# A helical minibinder against A-type ATP synthase subunit F

Our target is subunit F of an archaeal A-type ATP synthase. The site is a largely hydrophobic surface where a helix lies beside several strands, with an acidic loop at one edge.

Here is the target sequence: MDEEYLDIVVVGDDLLIDGFRLAGIKKYYKVSDEKEAEELLSKLLGQTDISIIIILDKFLEKMDWRIKKRIELTAKPIVVAIPSKDGPIEEEISLAKLIKRALGFDILNSESNK

And here is our starting binder, 73 residues long: SNKKKKFKKEKKRLMKRVSKTIDNLEDAIDEYEKLIKKSKSKKEKEALKKRISKYRKMISYLEAFIEALKELQ

A model of the two together, with the target as the first chain:
Amino acid sequence: MDEEYLDIVVVGDDLLIDGFRLAGIKKYYKVSDEKEAEELLSKLLGQTDISIIIILDKFLEKMDWRIKKRIELTAKPIVVAIPSKDGPIEEEISLAKLIKRALGFDILNSESNK
Amino acid sequence: SNKKKKFKKEKKRLMKRVSKTIDNLEDAIDEYEKLIKKSKSKKEKEALKKRISKYRKMISYLEAFIEALKELQ
């Protein structure tokens, strides 16, 4: 496809990973707690081939301050923390859209799994 | 050439791709809501509602990512 793109890695739960897989991200790691996330992040931070690491903020909040400082001092990869607690405040807008459309296009292709 | 300019260009491409994914998830949610209204099975309705809930959470993650990328230079 495109010859040059950001090398992106997702570290999180199934929903975070699935969301970014749909956006075409191909490198991801499932972690269950902040300990697993910290060990993995320590290894990933040393890989300058990676441009962006996407991770749930709940894992970062509990990590050792030394790795948080390392994230801050590391120019590449950049760590992007995704809010994990409440997400966007309002689902009323999403709810208004729930009634709308229907049809056959399903970007997940998972509709056909049923 | 300039690595910073290449990063900004690829960042914009990524944001556009993520935004399209959000739109498609919203469309899928709309479709599942119509199926819920037509369904006569309580079990099928519950399965569809769970899928909608998962898609909404995926959308919130993707929206937060877009907002985070806007903060990067």
């Amino acid at each position: 496809m495109d010859e040059e793109y950001l090398d992106i890695v997702v570290v999180g739960d199934d929903l975070l990973i699935d969301g970014f897989r749909l956006a075409g991200i191909k490198k991801y790691y499932k972690v269950s707690d902040e300990k697993e996330a910290e060990e993995l992040l320590s290894k990933l931070l040393g890989q300058t081939d990676i441009s962006i690491i996407i991770i749930l903020d709940k894992f970062l909040e509990k990590m050792d301050w030394r790795i948080k400082k390392r994230i801050e001092l590391t120019a590449k990869p950049i760590v992007v923390a995704i809010p994990s607690k409440d997400g966007p405040i309002e689902e009323e807008i999403s709810l208004a859209k729930l009634i709308k459309r229907a049809l056959g296009f399903d970007i997940l292709n998972s509709e056909s799994n049923k | 050439s300039n690595k910073k300019k290449k990063f900004k260009k690829e960042k914009k491409r990524l944001m556009k791709r993520v935004s399209k994914t959000i739109d498609n998830l919203e469309d899928a949610i709309d479709e599942y809501e119509k199926l819920i209204k037509k369904s006569k099975s309580k079990k099928e309705k519950e399965a569809l509602k769970k899928r909608i809930s998962k898609y909404r959470k995926m959308i919130s993650y993707l929206e937060a990512f877009i907002e985070a990328l806007k903060e990067l230079q």

Binder helix 1 runs past target Glu4, Leu6, Ile8 and Ala23, while helix 2 covers target Leu15, Phe20, Val80 and Ile82. Every structure and outcome we discuss is computed, and none is measured. We compare each mutant with the best design so far, the incumbent.

## Helix 2 and positions outside the interface

We begin with p.Glu33Lys and p.Ala47Ile, and the prediction is essentially unchanged. The pose shifts, but neither position holds a steady target contact before or after. We keep the starting design.

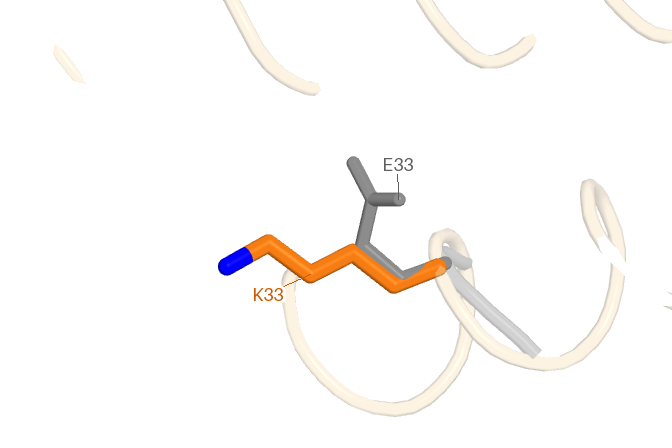
Here is p.Glu33Lys, old side chain gray and new orange, with no target residue (blue in the close-ups) near enough to draw. The close-ups each come from a single predicted structure, whose polar contacts are dashed; some don't hold up in repeat predictions, and the text doesn't count them.

Next, p.Glu33Phe with p.Phe65Leu gives a large predicted loss. Binder Phe65 sits against target Phe20, Ile54, Val80 and Ile82, whereas the mutant cannot be placed reliably. Leucine may fill this hydrophobic patch less well than the ring, though position 33 changes too.

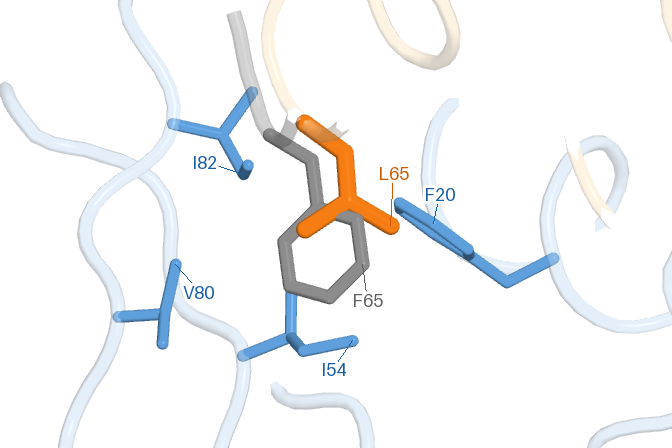
We see p.Phe65Leu with target Phe20, Ile54, Val80 and Ile82.

Combining p.Ser53Leu and p.Ala68Gln brings a predicted gain, and both enter the incumbent. Position 53 has no lasting contact either way. Binder Ala68 only grazes target Val80, while the longer glutamine rests against it. The pose also shifts, and binder Tyr61 gains a hydrogen bond to target Asp13. Either new contact might help.

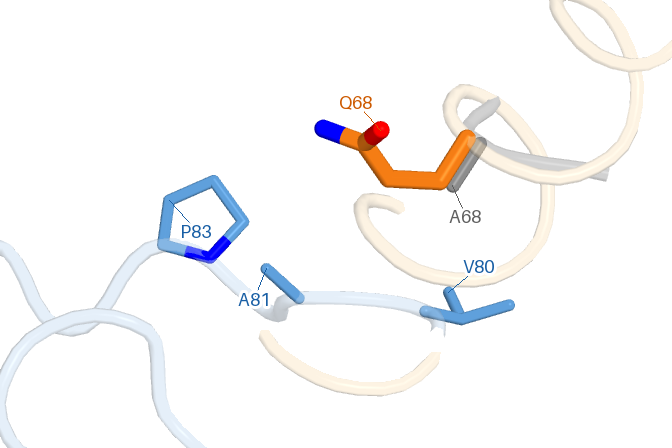
Target Val80, Ala81 and Pro83 appear around p.Ala68Gln.

## Helix 1 and the target's loop

With p.Lys11Tyr and p.Leu14Lys, the predicted loss is large. Position 11 just brushes target Leu6 in both versions. Binder Leu14 lies against target Leu6 and Ile8, but lysine keeps only a glancing contact with Leu6. A charge probably suits these greasy neighbors poorly. As the pose moves, binder Tyr61 also loses its hydrogen bond.

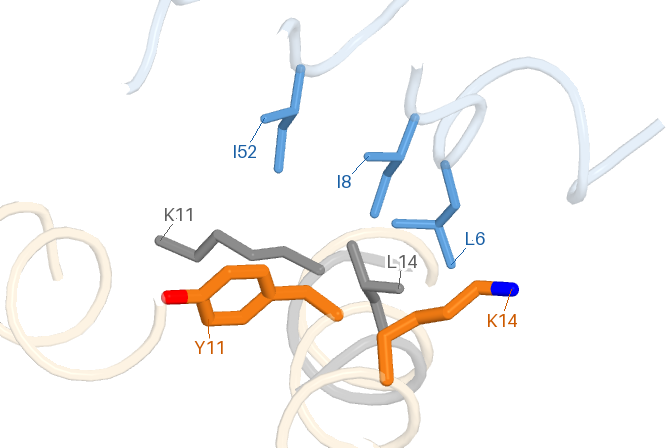
Here p.Leu14Lys and p.Lys11Tyr appear with target Leu6, Ile8 and Ile52.

The pair p.Lys6Asn and p.Leu62Thr also produces a large predicted loss. Binder position 6 lets go of target Glu4. On helix 2, Thr62 still meets target Gly19 and Phe20, but is smaller and more polar than leucine. Either replacement could be responsible, and a new salt bridge from binder Lys54 to target Asp18 does not compensate.

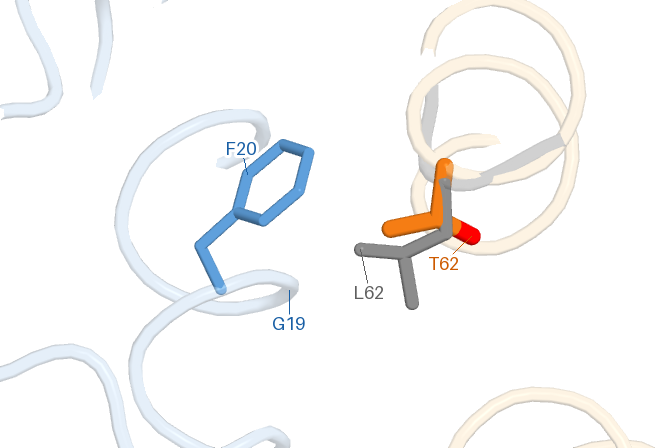
This is p.Leu62Thr beside target Gly19 and Phe20.

## Helix 2, center and rim

For p.Tyr61Phe with p.Ala64Met, we get a large predicted loss. The ring at 61 keeps target Leu15, Leu16, Leu56 and Ile82, but without its hydroxyl cannot hydrogen-bond to target Asp13. Binder Met64 reaches target Ile82 as well as Pro83. We cannot separate the missing hydroxyl from the added bulk.

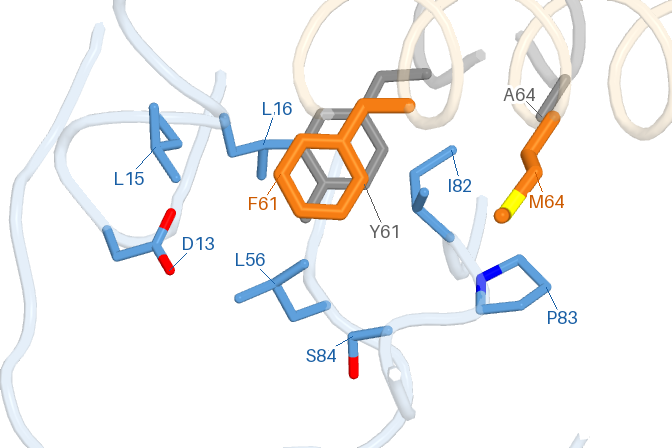
Target Asp13, Leu15, Leu16, Leu56, Ile82 and Pro83 frame p.Tyr61Phe and p.Ala64Met.

Now take p.Leu62Met and p.Phe65His: a large predicted loss. Both original side chains touch target Phe20, and no dependable binding arrangement emerges without them. Histidine, like leucine earlier, is smaller than phenylalanine, and it is polar too, so position 65 may need a large nonpolar ring.

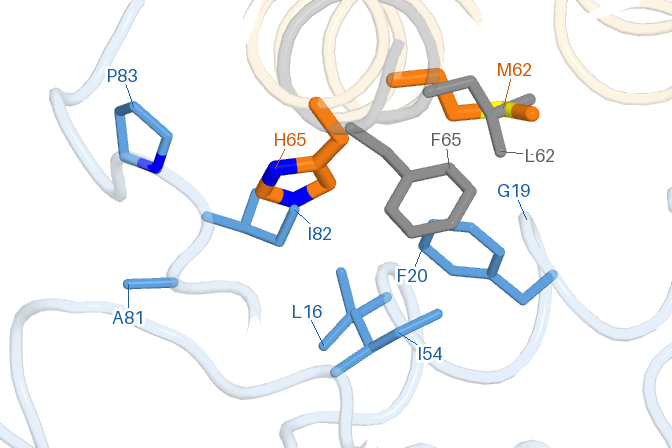
Overlaid on the incumbent's pose, p.Phe65His and p.Leu62Met appear with target Gly19, Phe20, Ile54 and Ile82.

Introducing p.Lys3His and p.Lys54Tyr leads to a predicted loss. Position 3 makes no regular contact. Binder Tyr54 keeps target Leu15, adds Ile93 and hydrogen-bonds to Asp18, while in the shifted pose binder Tyr61 gains target Ser84 and loses its bond to Asp13. Extra contacts, then, need not improve a design.

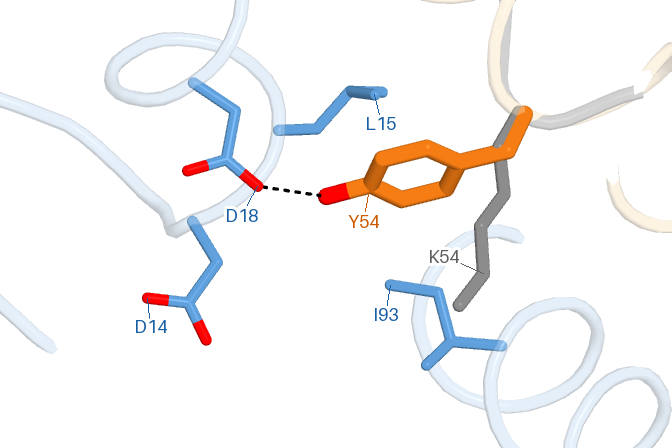
We see p.Lys54Tyr among target Asp14, Leu15, Asp18 and Ile93.

The mutant carrying p.Phe7Leu and p.Phe65His shows a large predicted loss. In the incumbent, Phe7 leans on target Leu6 and Phe65 occupies the hydrophobic patch; the mutant's placement is too uncertain to read. Every replacement of Phe65 has ended this way, which implicates that ring, although none is tested alone.

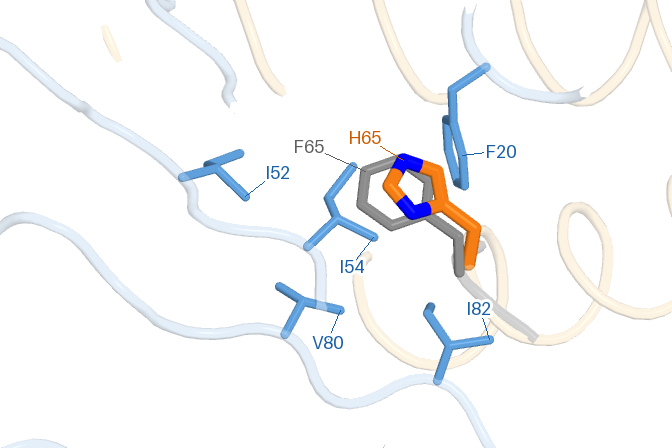
Laid onto the incumbent's pose, p.Phe65His appears with target Phe20, Ile52, Ile54, Val80 and Ile82.

With p.Arg51Glu and p.Lys57Val we get a predicted gain, and both are carried forward. Position 51 has no steady partner on the target. Binder Val57 touches target Leu15 as lysine did, and a compact nonpolar side chain may suit that leucine better. The pose shifts, and binder Gln68 hydrogen-bonds to the backbone of target Ala81. Notice that binder Tyr61 loses its bond to target Asp13, so that bond appears dispensable.

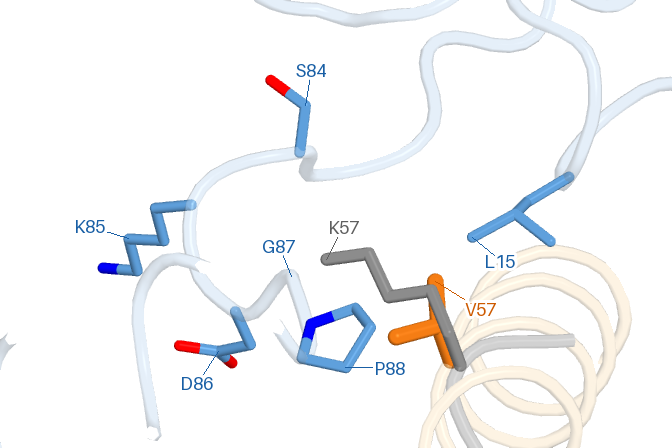
Here p.Lys57Val appears with target Leu15 and the stretch from Ser84 to Pro88.

## Across the target's helix

Together, p.Leu62Ile and p.Leu69Ile yield a predicted loss. Position 62 still meets target Gly19 and Phe20, and position 69 still skims target Ile52 and Val80. The contacts do not explain this result.

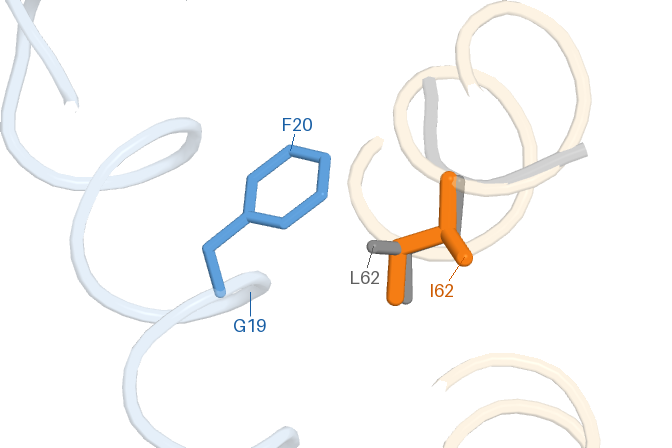
Target Gly19 and Phe20 are drawn beside p.Leu62Ile.

For p.Met58Ser plus p.Gln68Leu, the prediction is again a loss. Binder Met58 spreads over target Leu15, Asp18 and Gly19, while serine offers only a hydrogen bond to the Leu15 backbone. Binder Leu68 contacts target Val80 and Ile82, but its side chain cannot hydrogen-bond to Ala81. Reduced packing at 58, the missing bond at 68, or both may matter.

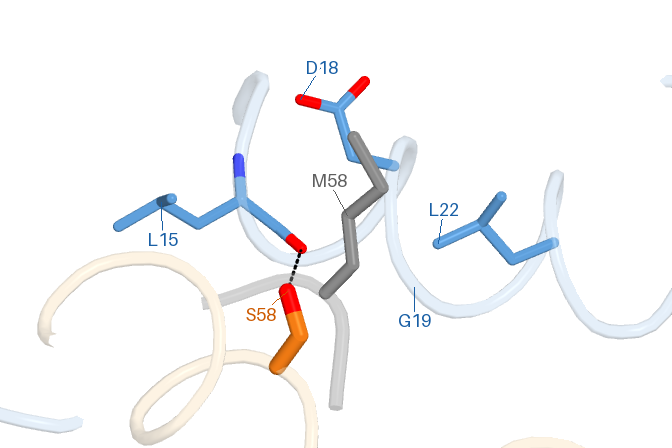
This is p.Met58Ser with target Leu15, Asp18, Gly19 and Leu22.

Pairing p.Lys11Glu with p.Leu62Ile results in a predicted loss. Both positions keep their contacts, but the pose moves and binder Gln68 loses its bond to target Ala81. Isoleucine and threonine both branch next to the backbone, a shape that may fit poorly against target Gly19 and Phe20.

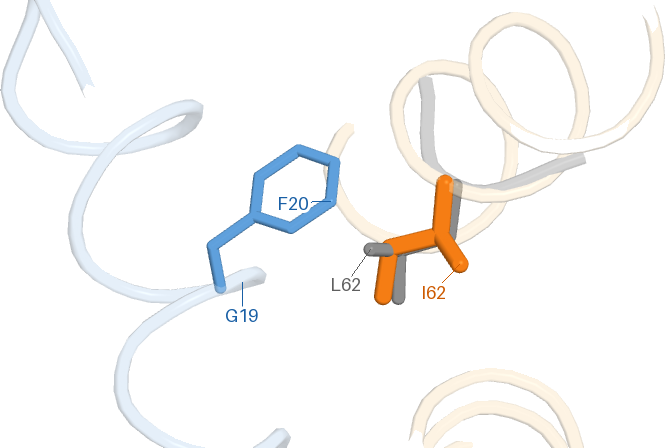
We see p.Leu62Ile in this mutant, next to target Gly19 and Phe20.

Then p.Met58Phe and p.Leu62Tyr leave the prediction about level, so the incumbent stays. Binder Phe58 keeps methionine's partners and adds target Leu22. Binder Tyr62 adds target Ala23 and a hydrogen bond to the Gly19 backbone. Other changes may offset these: binder Arg17, Thr21 and Tyr61 lose their respective links to target Ala23, Leu22 and Leu56.

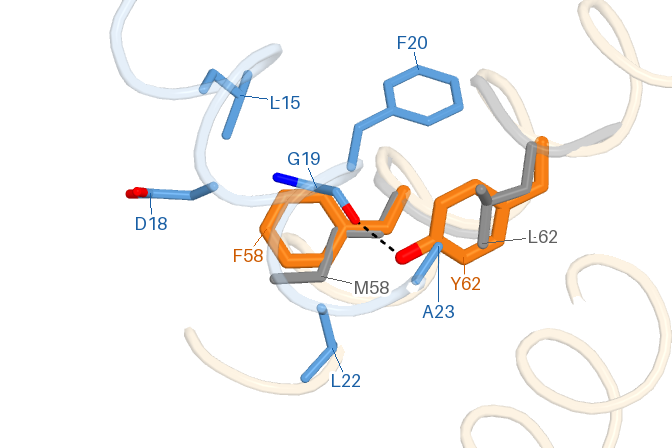
Target Leu15, Asp18, Gly19, Phe20, Leu22 and Ala23 accompany p.Met58Phe and p.Leu62Tyr.

## The acidic edge

Making p.Glu10Lys and p.Arg13Lys brings no clear predicted change, and neither is kept. Binder Lys10 retains target Glu4 and Leu6, adds Tyr5 and hydrogen-bonds to the Glu3 backbone. Position 13 gives up its bond to the backbone of target Glu4, so the effects may cancel.

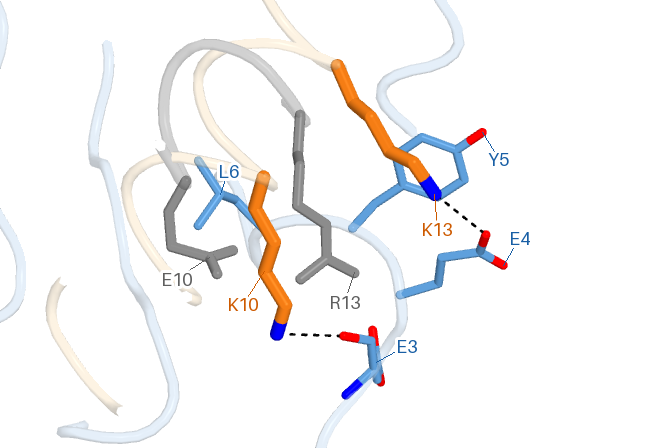
Here p.Glu10Lys and p.Arg13Lys appear with target Glu3, Glu4, Tyr5 and Leu6.

## Around target Leu15

With p.Lys54Ala and p.Met58Ala comes a large predicted loss. Both positions leave target Leu15 as the pose shifts: binder Ala54 meets target Leu98, and binder Ala58 scarcely reaches target Gly19 and Leu22. Binder Tyr61, Leu62 and Ala64 also shed contacts. Alongside serine and phenylalanine at 58, this suggests that the position needs bulk.

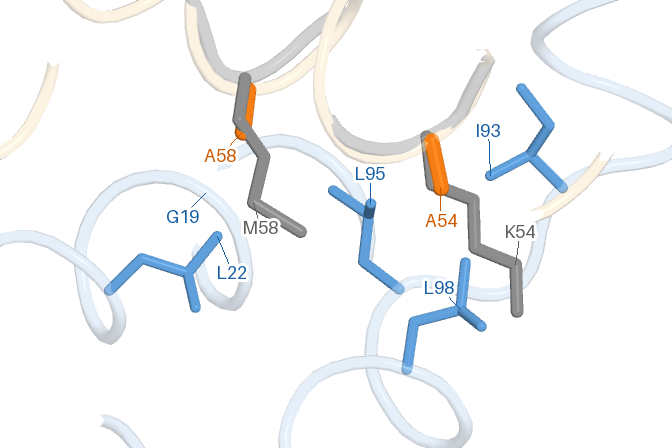
We see p.Met58Ala and p.Lys54Ala with target Gly19, Leu22, Ile93, Leu95 and Leu98.

## The whole interface

Our best design carries p.Arg51Glu, p.Ser53Leu, p.Lys57Val and p.Ala68Gln. It is a predicted gain over the start, with a confidently modelled interface.

Here is its sequence: SNKKKKFKKEKKRLMKRVSKTIDNLEDAIDEYEKLIKKSKSKKEKEALKKEILKYRVMISYLEAFIEQLKELQ

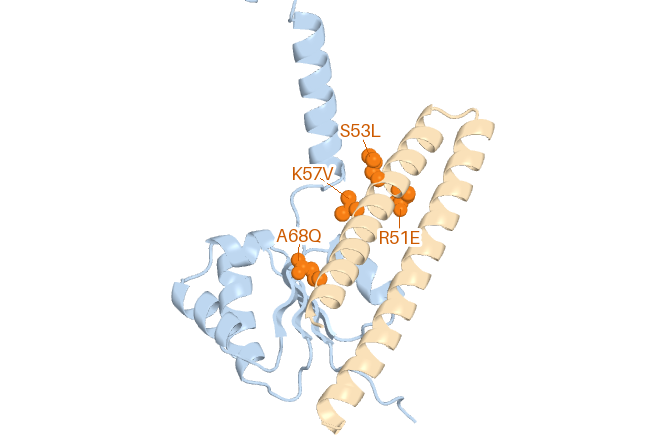
The final complex shows the target in pale blue, the binder in pale orange and the replaced side chains as orange spheres.

So what does this target want? Our replacements come in pairs, so preferences at single positions are inferences. At the center, the predictions favor a hydrophobic face on binder helix 2: Phe65 against target Phe20 and the strands, Tyr61 over target Leu15 and Leu16, and Met58 and Leu62 covering target Gly19. An aromatic pair at 58 and 62 is tolerated without clear benefit.

Around that center, they favor nonpolar binder Leu14 against target Ile8, binder Val57 beside target Leu15, and a glutamine at 68 that can both touch target Val80 and hydrogen-bond to the neighboring backbone. They disfavor designs with leucine or histidine at 65, small residues at 58, isoleucine or threonine at 62, or lysine at 14.